Target, a PRC-barrel domain-containing protein from Sulfolobaceae: MKNNFNEIGTLTKNVLKDKILIKLTSDLDFTKYNIIGKAIYNGKEQKIGKILDVLGNVKEPYALAVLDKNSKILFNEKIFVSYSERRSRK

Starting nanobody, numbered sequentially along the chain: QVQLVESGGGVVQPGRSLRLSCAASGFTFSDSYLGWYRQAPGKQRELVASIDDDGSYTNYADSVKGRFTISRDNSKNTMYLQMNSLKPEDTAVYYCATTLNTGDSWNQYWGQGTQVTVSS

The predicted pose of the binder on its target:
Amino acid sequence: MKNNFNEIGTLTKNVLKDKILIKLTSDLDFTKYNIIGKAIYNGKEQKIGKILDVLGNVKEPYALAVLDKNSKILFNEKIFVSYSERRSRK
Amino acid sequence: QVQLVESGGGVVQPGRSLRLSCAASGFTFSDSYLGWYRQAPGKQRELVASIDDDGSYTNYADSVKGRFTISRDNSKNTMYLQMNSLKPEDTAVYYCATTLNTGDSWNQYWGQGTQVTVSS
């Protein structure tokens, strides 16, 4: 199974202790890509947490995520999800 | 106590270079993720560059790619920003920053900043 690390947005705010908001990129249609529950990664492909929920409006969507203990990430850094593409062909 | 102290700012002409330094203490520097940010008058603070713990991964804002280079020397607890081909648009206060997980909380710490002014 091939792992594709796709940028979803940037860390914008620490909300509550170990929870962050990710400002999601407008380039992705999050009605098509269900990211809730997916692991999030930094740019070195290290897991830093997981997505709890998607918030906001269509123009300014955000993801709420929880950070793993000892995760290393900075404000405004790019955040990724790993998408494992399962190929079904007719 | 986490301390970050920037130095190396100044007034320079367009096209010239400056090298900023960030001296760090009060945490395990070799395990840290670090970044340089800048804030121009009337603008929000923006991430300019970031560097992982061993320096093998770096990232840059589009506006500085090819001109700025972030680096670190873990033996000296110091991070650097080499700024080449400076433009008036690079005028800002530059800050170094790091994040630490303290117990159940994640926090980002900032230096006091150093002024960079690019003008003819």
């Amino acid at each position: 199974m091939k792992n594709n690390f796709n940028e979803i947005g940037t860390l914008t705010k620490n909300v509550l202790k170990d929870k962050i908001l990710i400002k999601l990129t407008s380039d992705l249609d999050f009605t098509k890509y269900n990211i809730i529950g997916k692991a999030i990664y930094n740019g070195k492909e290290q897991k830093i947490g997981k997505i709890l929920d998607v918030l906001g409006n269509v123009k300014e969507p955000y993801a709420l995520a929880v950070l793993d203990k000892n995760s290393k990430i900075l404000f405004n850094e790019k955040i990724f999800v790993s998408y494992s593409e399962r190929r079904s062909r007719k | 106590q986490v301390q970050l102290v920037e130095s190396g700012g100044g007034v320079v002409q367009p096209g010239r270079s400056l090298r900023l330094s960030c001296a760090a203490s009060g945490f395990t520097f070799s395990d840290s993720y670090l970044g340089w940010y800048r804030q121009a008058p009337g603008k929000q603070r923006e991430l300019v560059a970031s560097i992982d713990d061993d320096g093998s991964y770096t990232n840059y804002a589009d506006s500085v790619k090819g001109r700025f280079t972030i680096s670190r020397d873990n033996s000296k607890n110091t991070m650097y920003l080499q700024m080449n081909s400076l433009k008036p648009e690079d005028t800002a206060v530059y800050y170094c920053a790091t994040t630490l997980n303290t117990g159940d909380s994640w926090n980002q710490y900032w230096g006091q900043g150093t002024q960079v002014t690019v003008s003819s």

The site centred on a target loop carrying Lys72 and the hydrophobic run Ile73, Leu74 and Phe75, with Glu77 just beyond. The binder's CDR1, CDR3 and framework gathered around this stretch, while CDR2 also reached a second target loop at Gly43 and Lys44. All structures and binding effects described here, however plausible, were computed rather than measured.

## Variant 1: Trp106Leu

Trp106Leu, in CDR3, ranked about level with the starting design, which remained the baseline. Tryptophan had rested against the target's Asn14, Leu67, Ile73 and Phe75. Leucine kept all but Ile73 and added a backbone hydrogen bond to target Lys17. The binder's Thr99 lost its hydrogen bond to the Ile73 backbone while Asn101 gained one to the backbone of target Asp68, so gains may have offset losses.

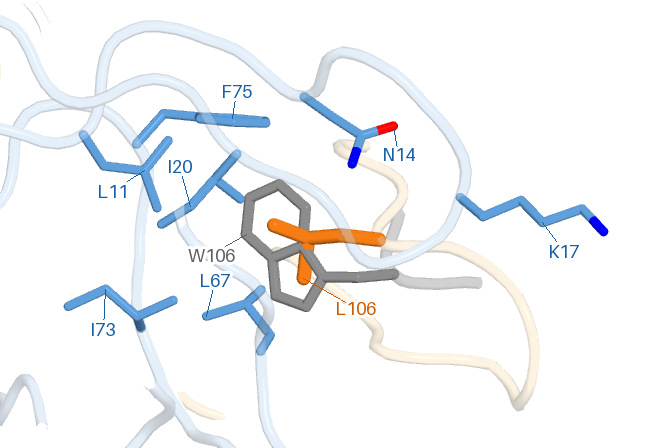
Trp106Leu amid target residues including Asn14, Leu67, Ile73 and Phe75, with the old side chain gray, the new one orange and the target blue. Here and below, any dashes link polar atoms that lie close in one sampled model; only those that persist from model to model count as bonds in the text.

## Variant 2: Ser32Tyr

Predicted affinity was essentially unchanged by Ser32Tyr in CDR1, and the edit was not kept. Neither residue made a lasting contact with the target. Elsewhere, the binder's Ser105 met target Lys17, and its Ser56 lost a hydrogen bond to target Lys44.

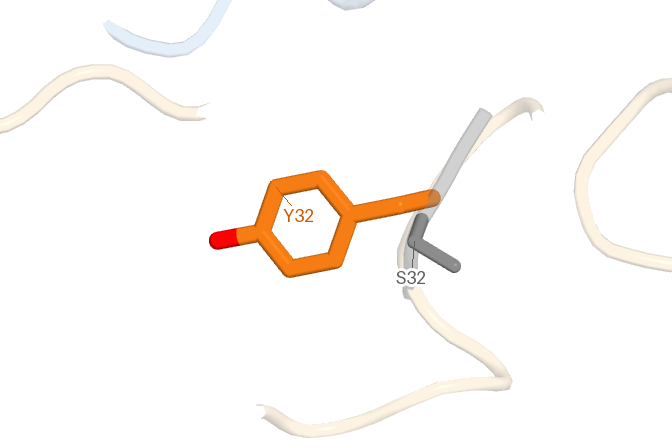
Ser32Tyr, with no target residue near enough to be drawn.

## Variant 3: Asp104Leu

Asp104Leu was predicted to be harmless but no help, leaving the baseline in place. Both side chains at this CDR3 position only grazed the target's Lys17, so there was no salt bridge to lose and apparently little surface for leucine to bury.

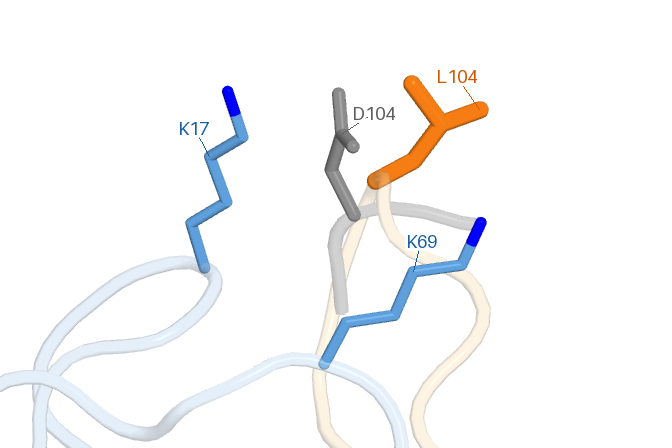
Asp104Leu near target Lys17 and Lys69.

## Variant 4: Trp106Tyr

With Trp106Tyr the modelled interaction held steady, and tryptophan was retained. Tyrosine preserved the packing against the target's Asn14, Leu67, Ile73 and Phe75, suggesting that another aromatic ring could do the same job. New hydrogen bonds to the target backbone at Lys17 and Ile73 brought no evident advantage.

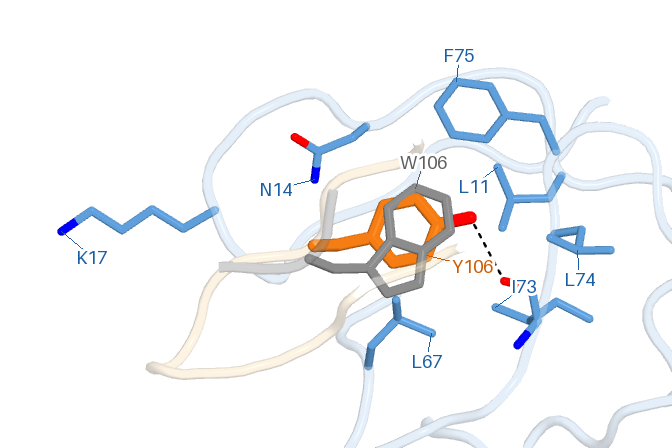
Trp106Tyr beside target Asn14, Lys17, Leu67, Ile73 and Phe75.

## Variant 5: Tyr57Trp

Tyr57Trp, in CDR2, outperformed the starting design in silico and became the baseline. Both rings lay against the target's Gly43 and Lys44, and the binder's Ser56 lost its hydrogen bond to that lysine. The contacts alone did not explain the gain, though the broader indole may have covered the glycine backbone and the lysine's aliphatic stem more fully.

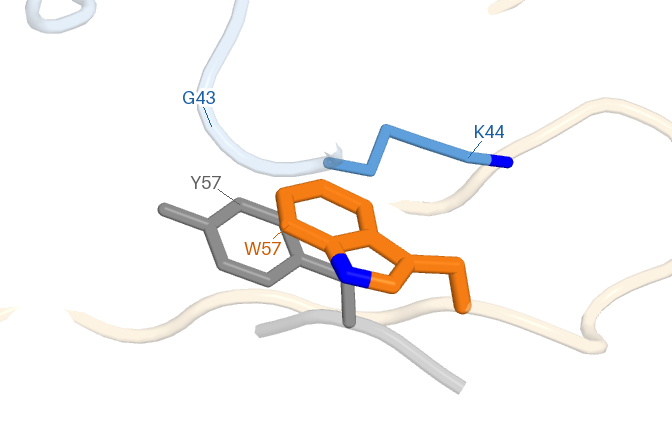
Tyr57Trp beside target Gly43 and Lys44.

## Variant 6: Tyr33Met

The CDR1 edit Tyr33Met ranked about the same as the new baseline and was set aside. In that baseline, tyrosine touched the target's Lys72, Ile73, Leu74 and Glu77 and hydrogen-bonded to the glutamate. Methionine kept only Lys72 and Leu74, with some reshuffling of nearby packing. The neutral hydrogen bond to Glu77 therefore seemed dispensable.

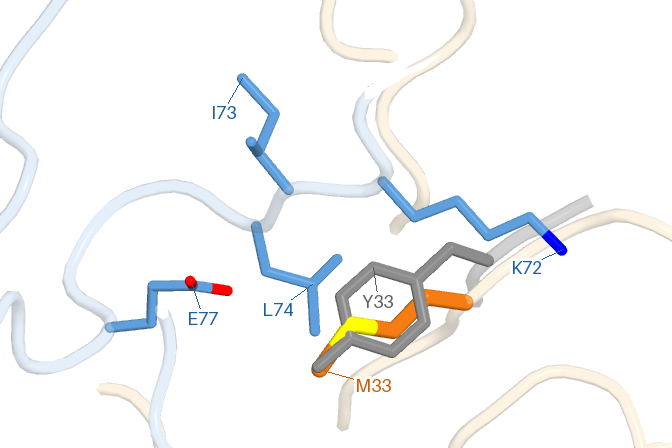
Tyr33Met facing target Lys72, Ile73, Leu74 and Glu77.

## Variant 7: Ser50Asp

Predicted affinity decreased with Ser50Asp in CDR2, so serine stayed. Its hydroxyl had formed a hydrogen bond with the target's Glu77. Aspartate touched target Leu74 but placed a negative charge close to that glutamate. Although neighbouring contacts also shifted, trading a hydrogen bond for repulsion between carboxylates was the likeliest cause.

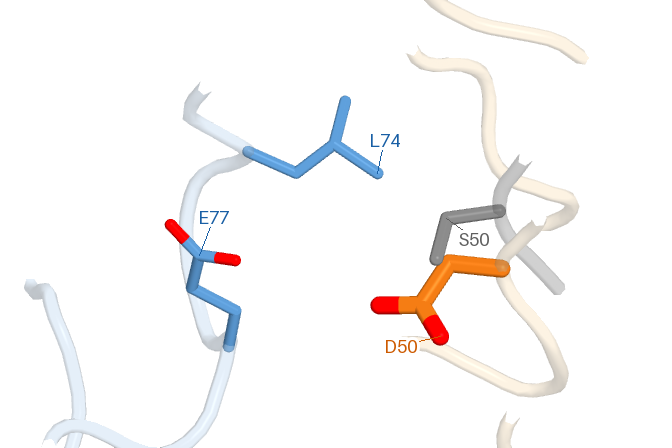
Ser50Asp beside target Leu74 and Glu77.

## Variant 8: Tyr33Arg

The modelled interaction got stronger with Tyr33Arg, which joined Tyr57Trp in the baseline. Arginine gave up contact with the target's Ile73 but still lay along Lys72, Leu74 and Glu77, and the hydrogen bond to Glu77 became a salt bridge. Its long stem probably preserved the useful packing while delivering a complementary charge. The binder's Trp57 also gained contact with target Asn42.

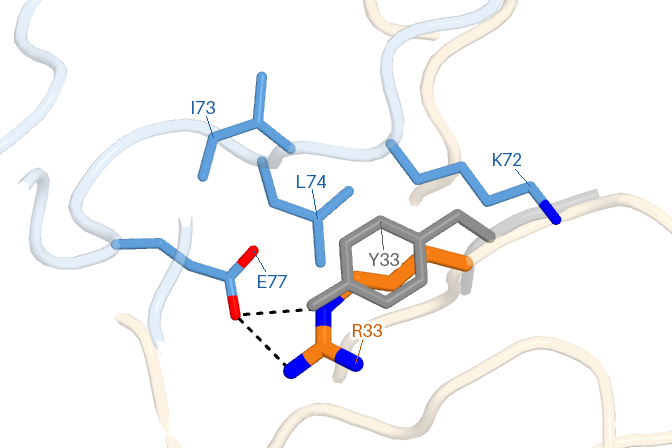
Tyr33Arg facing target Lys72, Ile73, Leu74 and Glu77.

## Variant 9: Gln108Leu

Gln108Leu, in CDR3, underperformed in silico and was dropped. Glutamine had both leaned on the target's Phe75 and hydrogen-bonded to its backbone. Leucine kept the packing but had no polar group to offer, suggesting that the amide mattered even beside a hydrophobic residue.

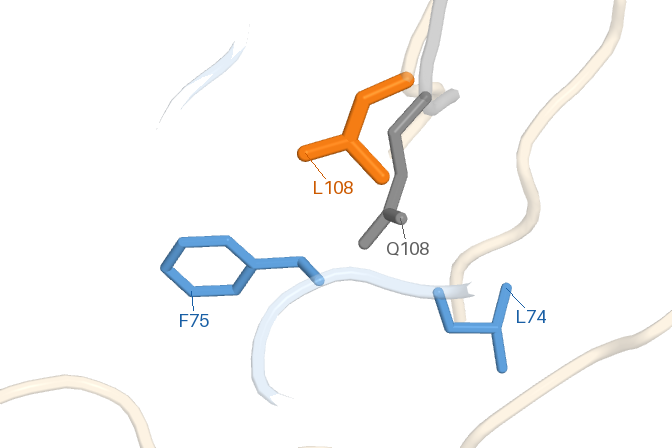
Gln108Leu beside target Leu74 and Phe75.

## Variant 10: Arg33Gly

Arg33Gly ranked far worse, and arginine was retained. Glycine removed the side chain that had spanned the target's Lys72 and Leu74 and paired with Glu77. No reliable binding geometry emerged, so new contacts could not be assessed. Since uncharged tyrosine and methionine had been tolerated, lost packing or added loop flexibility probably compounded the loss of charge.

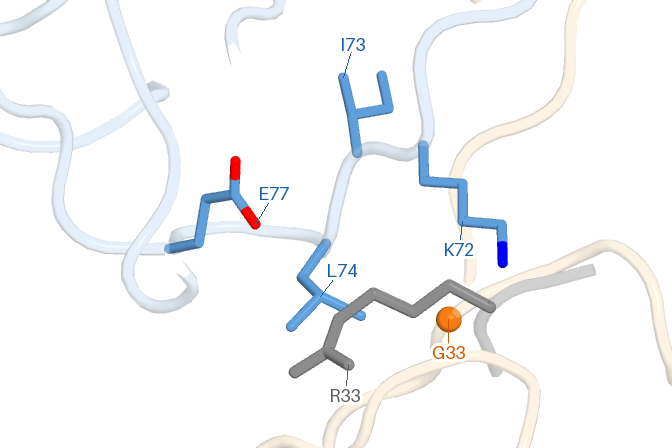
Arg33Gly with target Lys72, Ile73, Leu74 and Glu77.

## Variant 11: Leu34Ile

Leu34Ile left predicted affinity about where it was and was not carried forward. Either isomer at this CDR1 position merely brushed the target's Leu74, so moving the branch point presumably changed little at the interface.

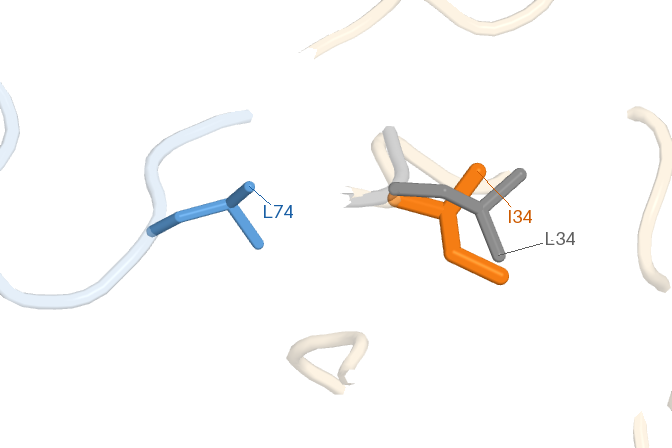
Leu34Ile near target Leu74.

## Variant 12: Ala97Asp

At the base of CDR3, Ala97Asp was predicted to be very harmful and was discarded. Alanine had made only marginal contact with the target's Leu74, and the variant could not be placed on the target with confidence. A larger, charged group may have been hard to accommodate near that leucine, or may have disturbed the binder itself, but the contacts did not settle the matter.

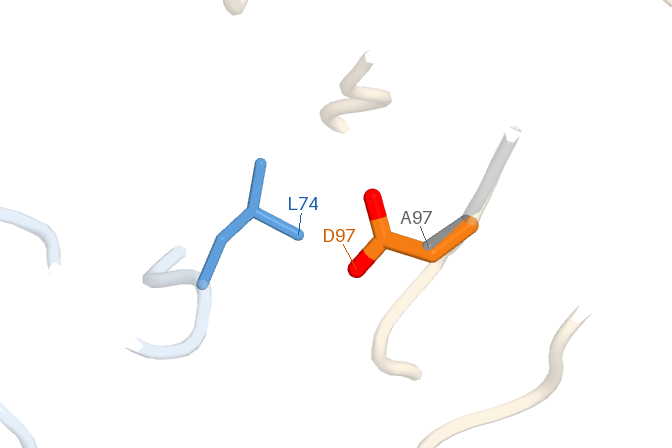
Ala97Asp near target Leu74, with the variant superimposed on the baseline's pose.

## Variant 13: Thr99Ser

Predicted affinity increased with Thr99Ser, and this CDR3 edit entered the baseline. Threonine and serine both hydrogen-bonded to the backbone of target Ile73, so the contacts offered no explanation. Removing the methyl group may have let the hydroxyl settle more comfortably.

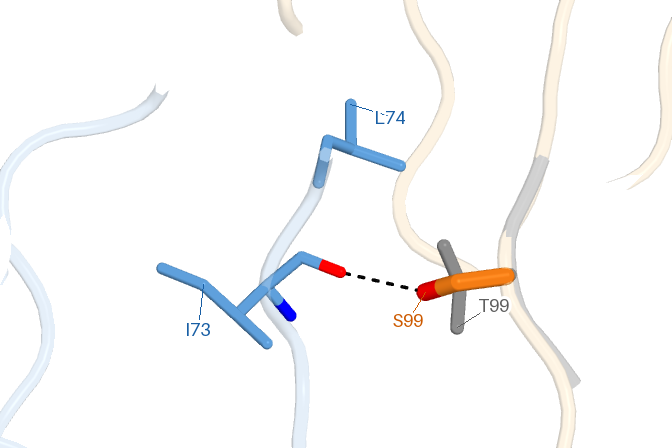
Thr99Ser beside target Ile73 and Leu74.

## Variant 14: Trp106Glu

Trp106Glu made the modelled interaction much weaker and was not kept. In this baseline, tryptophan nestled among the target's Leu11, Asn14, Ile20, Leu67, Ile73 and Phe75, with a backbone hydrogen bond to Lys17. Glutamate only rested against Lys17, and the binder's Trp110 also parted from Phe75. A carboxylate was probably a poor match for this largely nonpolar patch.

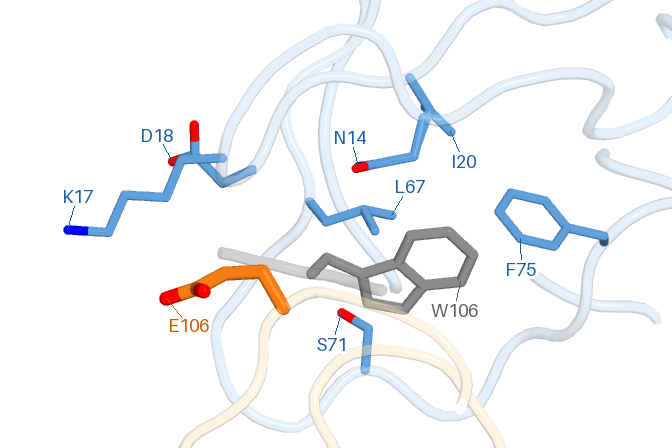
Trp106Glu with target residues including Asn14, Lys17, Ile20, Leu67 and Phe75.

## Variant 15: Asp53Gly

Asp53Gly, in CDR2, was predicted to be neutral, and the baseline stood. Aspartate had formed a salt bridge with the target's Lys72, whereas glycine made no persistent contact. The ion pair apparently contributed little, as can happen when water competes for both charges.

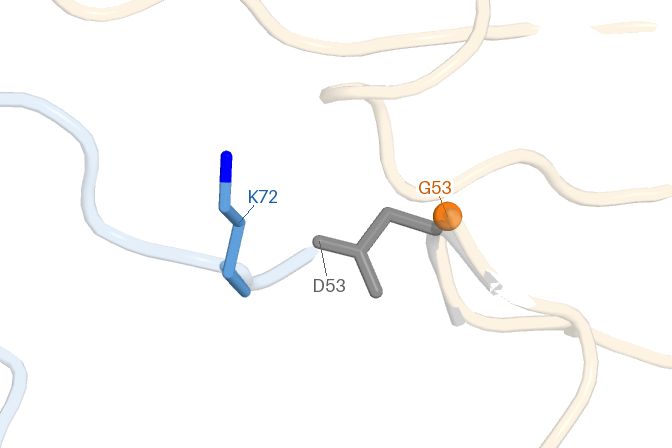
Asp53Gly near target Lys72.

## Variant 16: Trp106Gly

Trp106Gly underperformed the baseline by a wide margin in silico, so tryptophan remained. The ring's packing across the target's hydrophobic patch vanished, and glycine made only a backbone hydrogen bond to target Asn14. The binder shifted, bringing its Thr102 against target Leu67 and Asn70 and drawing its Trp110 off target Phe75. These new contacts seemed unable to replace a bulky nonpolar side chain.

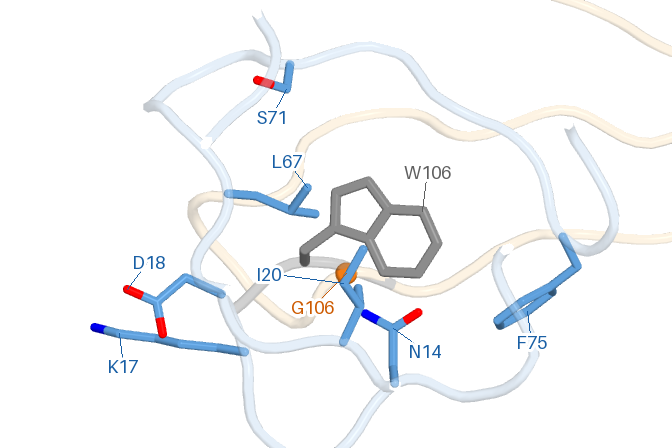
Trp106Gly with target residues including Asn14, Ile20, Leu67 and Phe75.

## The resulting design

The best design combined Tyr33Arg, Tyr57Trp and Thr99Ser. It ranked far better than the start, and its interface was predicted with moderate confidence.

Final sequence: QVQLVESGGGVVQPGRSLRLSCAASGFTFSDSRLGWYRQAPGKQRELVASIDDDGSWTNYADSVKGRFTISRDNSKNTMYLQMNSLKPEDTAVYYCATSLNTGDSWNQYWGQGTQVTVSS

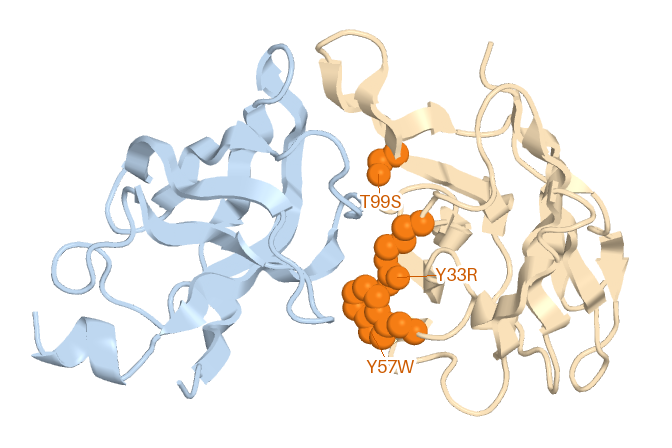
The final complex, with the target pale blue, the binder pale orange and the side chains changed by Tyr33Arg, Tyr57Trp and Thr99Ser as orange spheres.

## What the predictions favored

The predictions favored a bulky hydrophobic or aromatic side chain at binder position 106, against the target patch around Leu67 and Phe75. Tryptophan, tyrosine and leucine ranked alike there. Position 33 did best with arginine, which combined packing along target Lys72 and Leu74 with a salt bridge to Glu77, and position 57 did better with tryptophan than tyrosine over target Gly43 and Lys44.

Neutral hydrogen-bonding side chains were preferred around these anchors: Ser50 for target Glu77, Ser99 for the Ile73 backbone and Gln108 for the Phe75 backbone. The binder's Tyr37, Leu47 and Asp52 also contacted the target but were never varied, while positions 32, 34, 53 and 104 tolerated the edits tried.

The changes to avoid, by these predictions, were glycine at 33 or 106, loss of the polar amide at 108, and negative charge at 50 beside the target's Glu77, at 97 near its Leu74, or at 106 against its hydrophobic patch.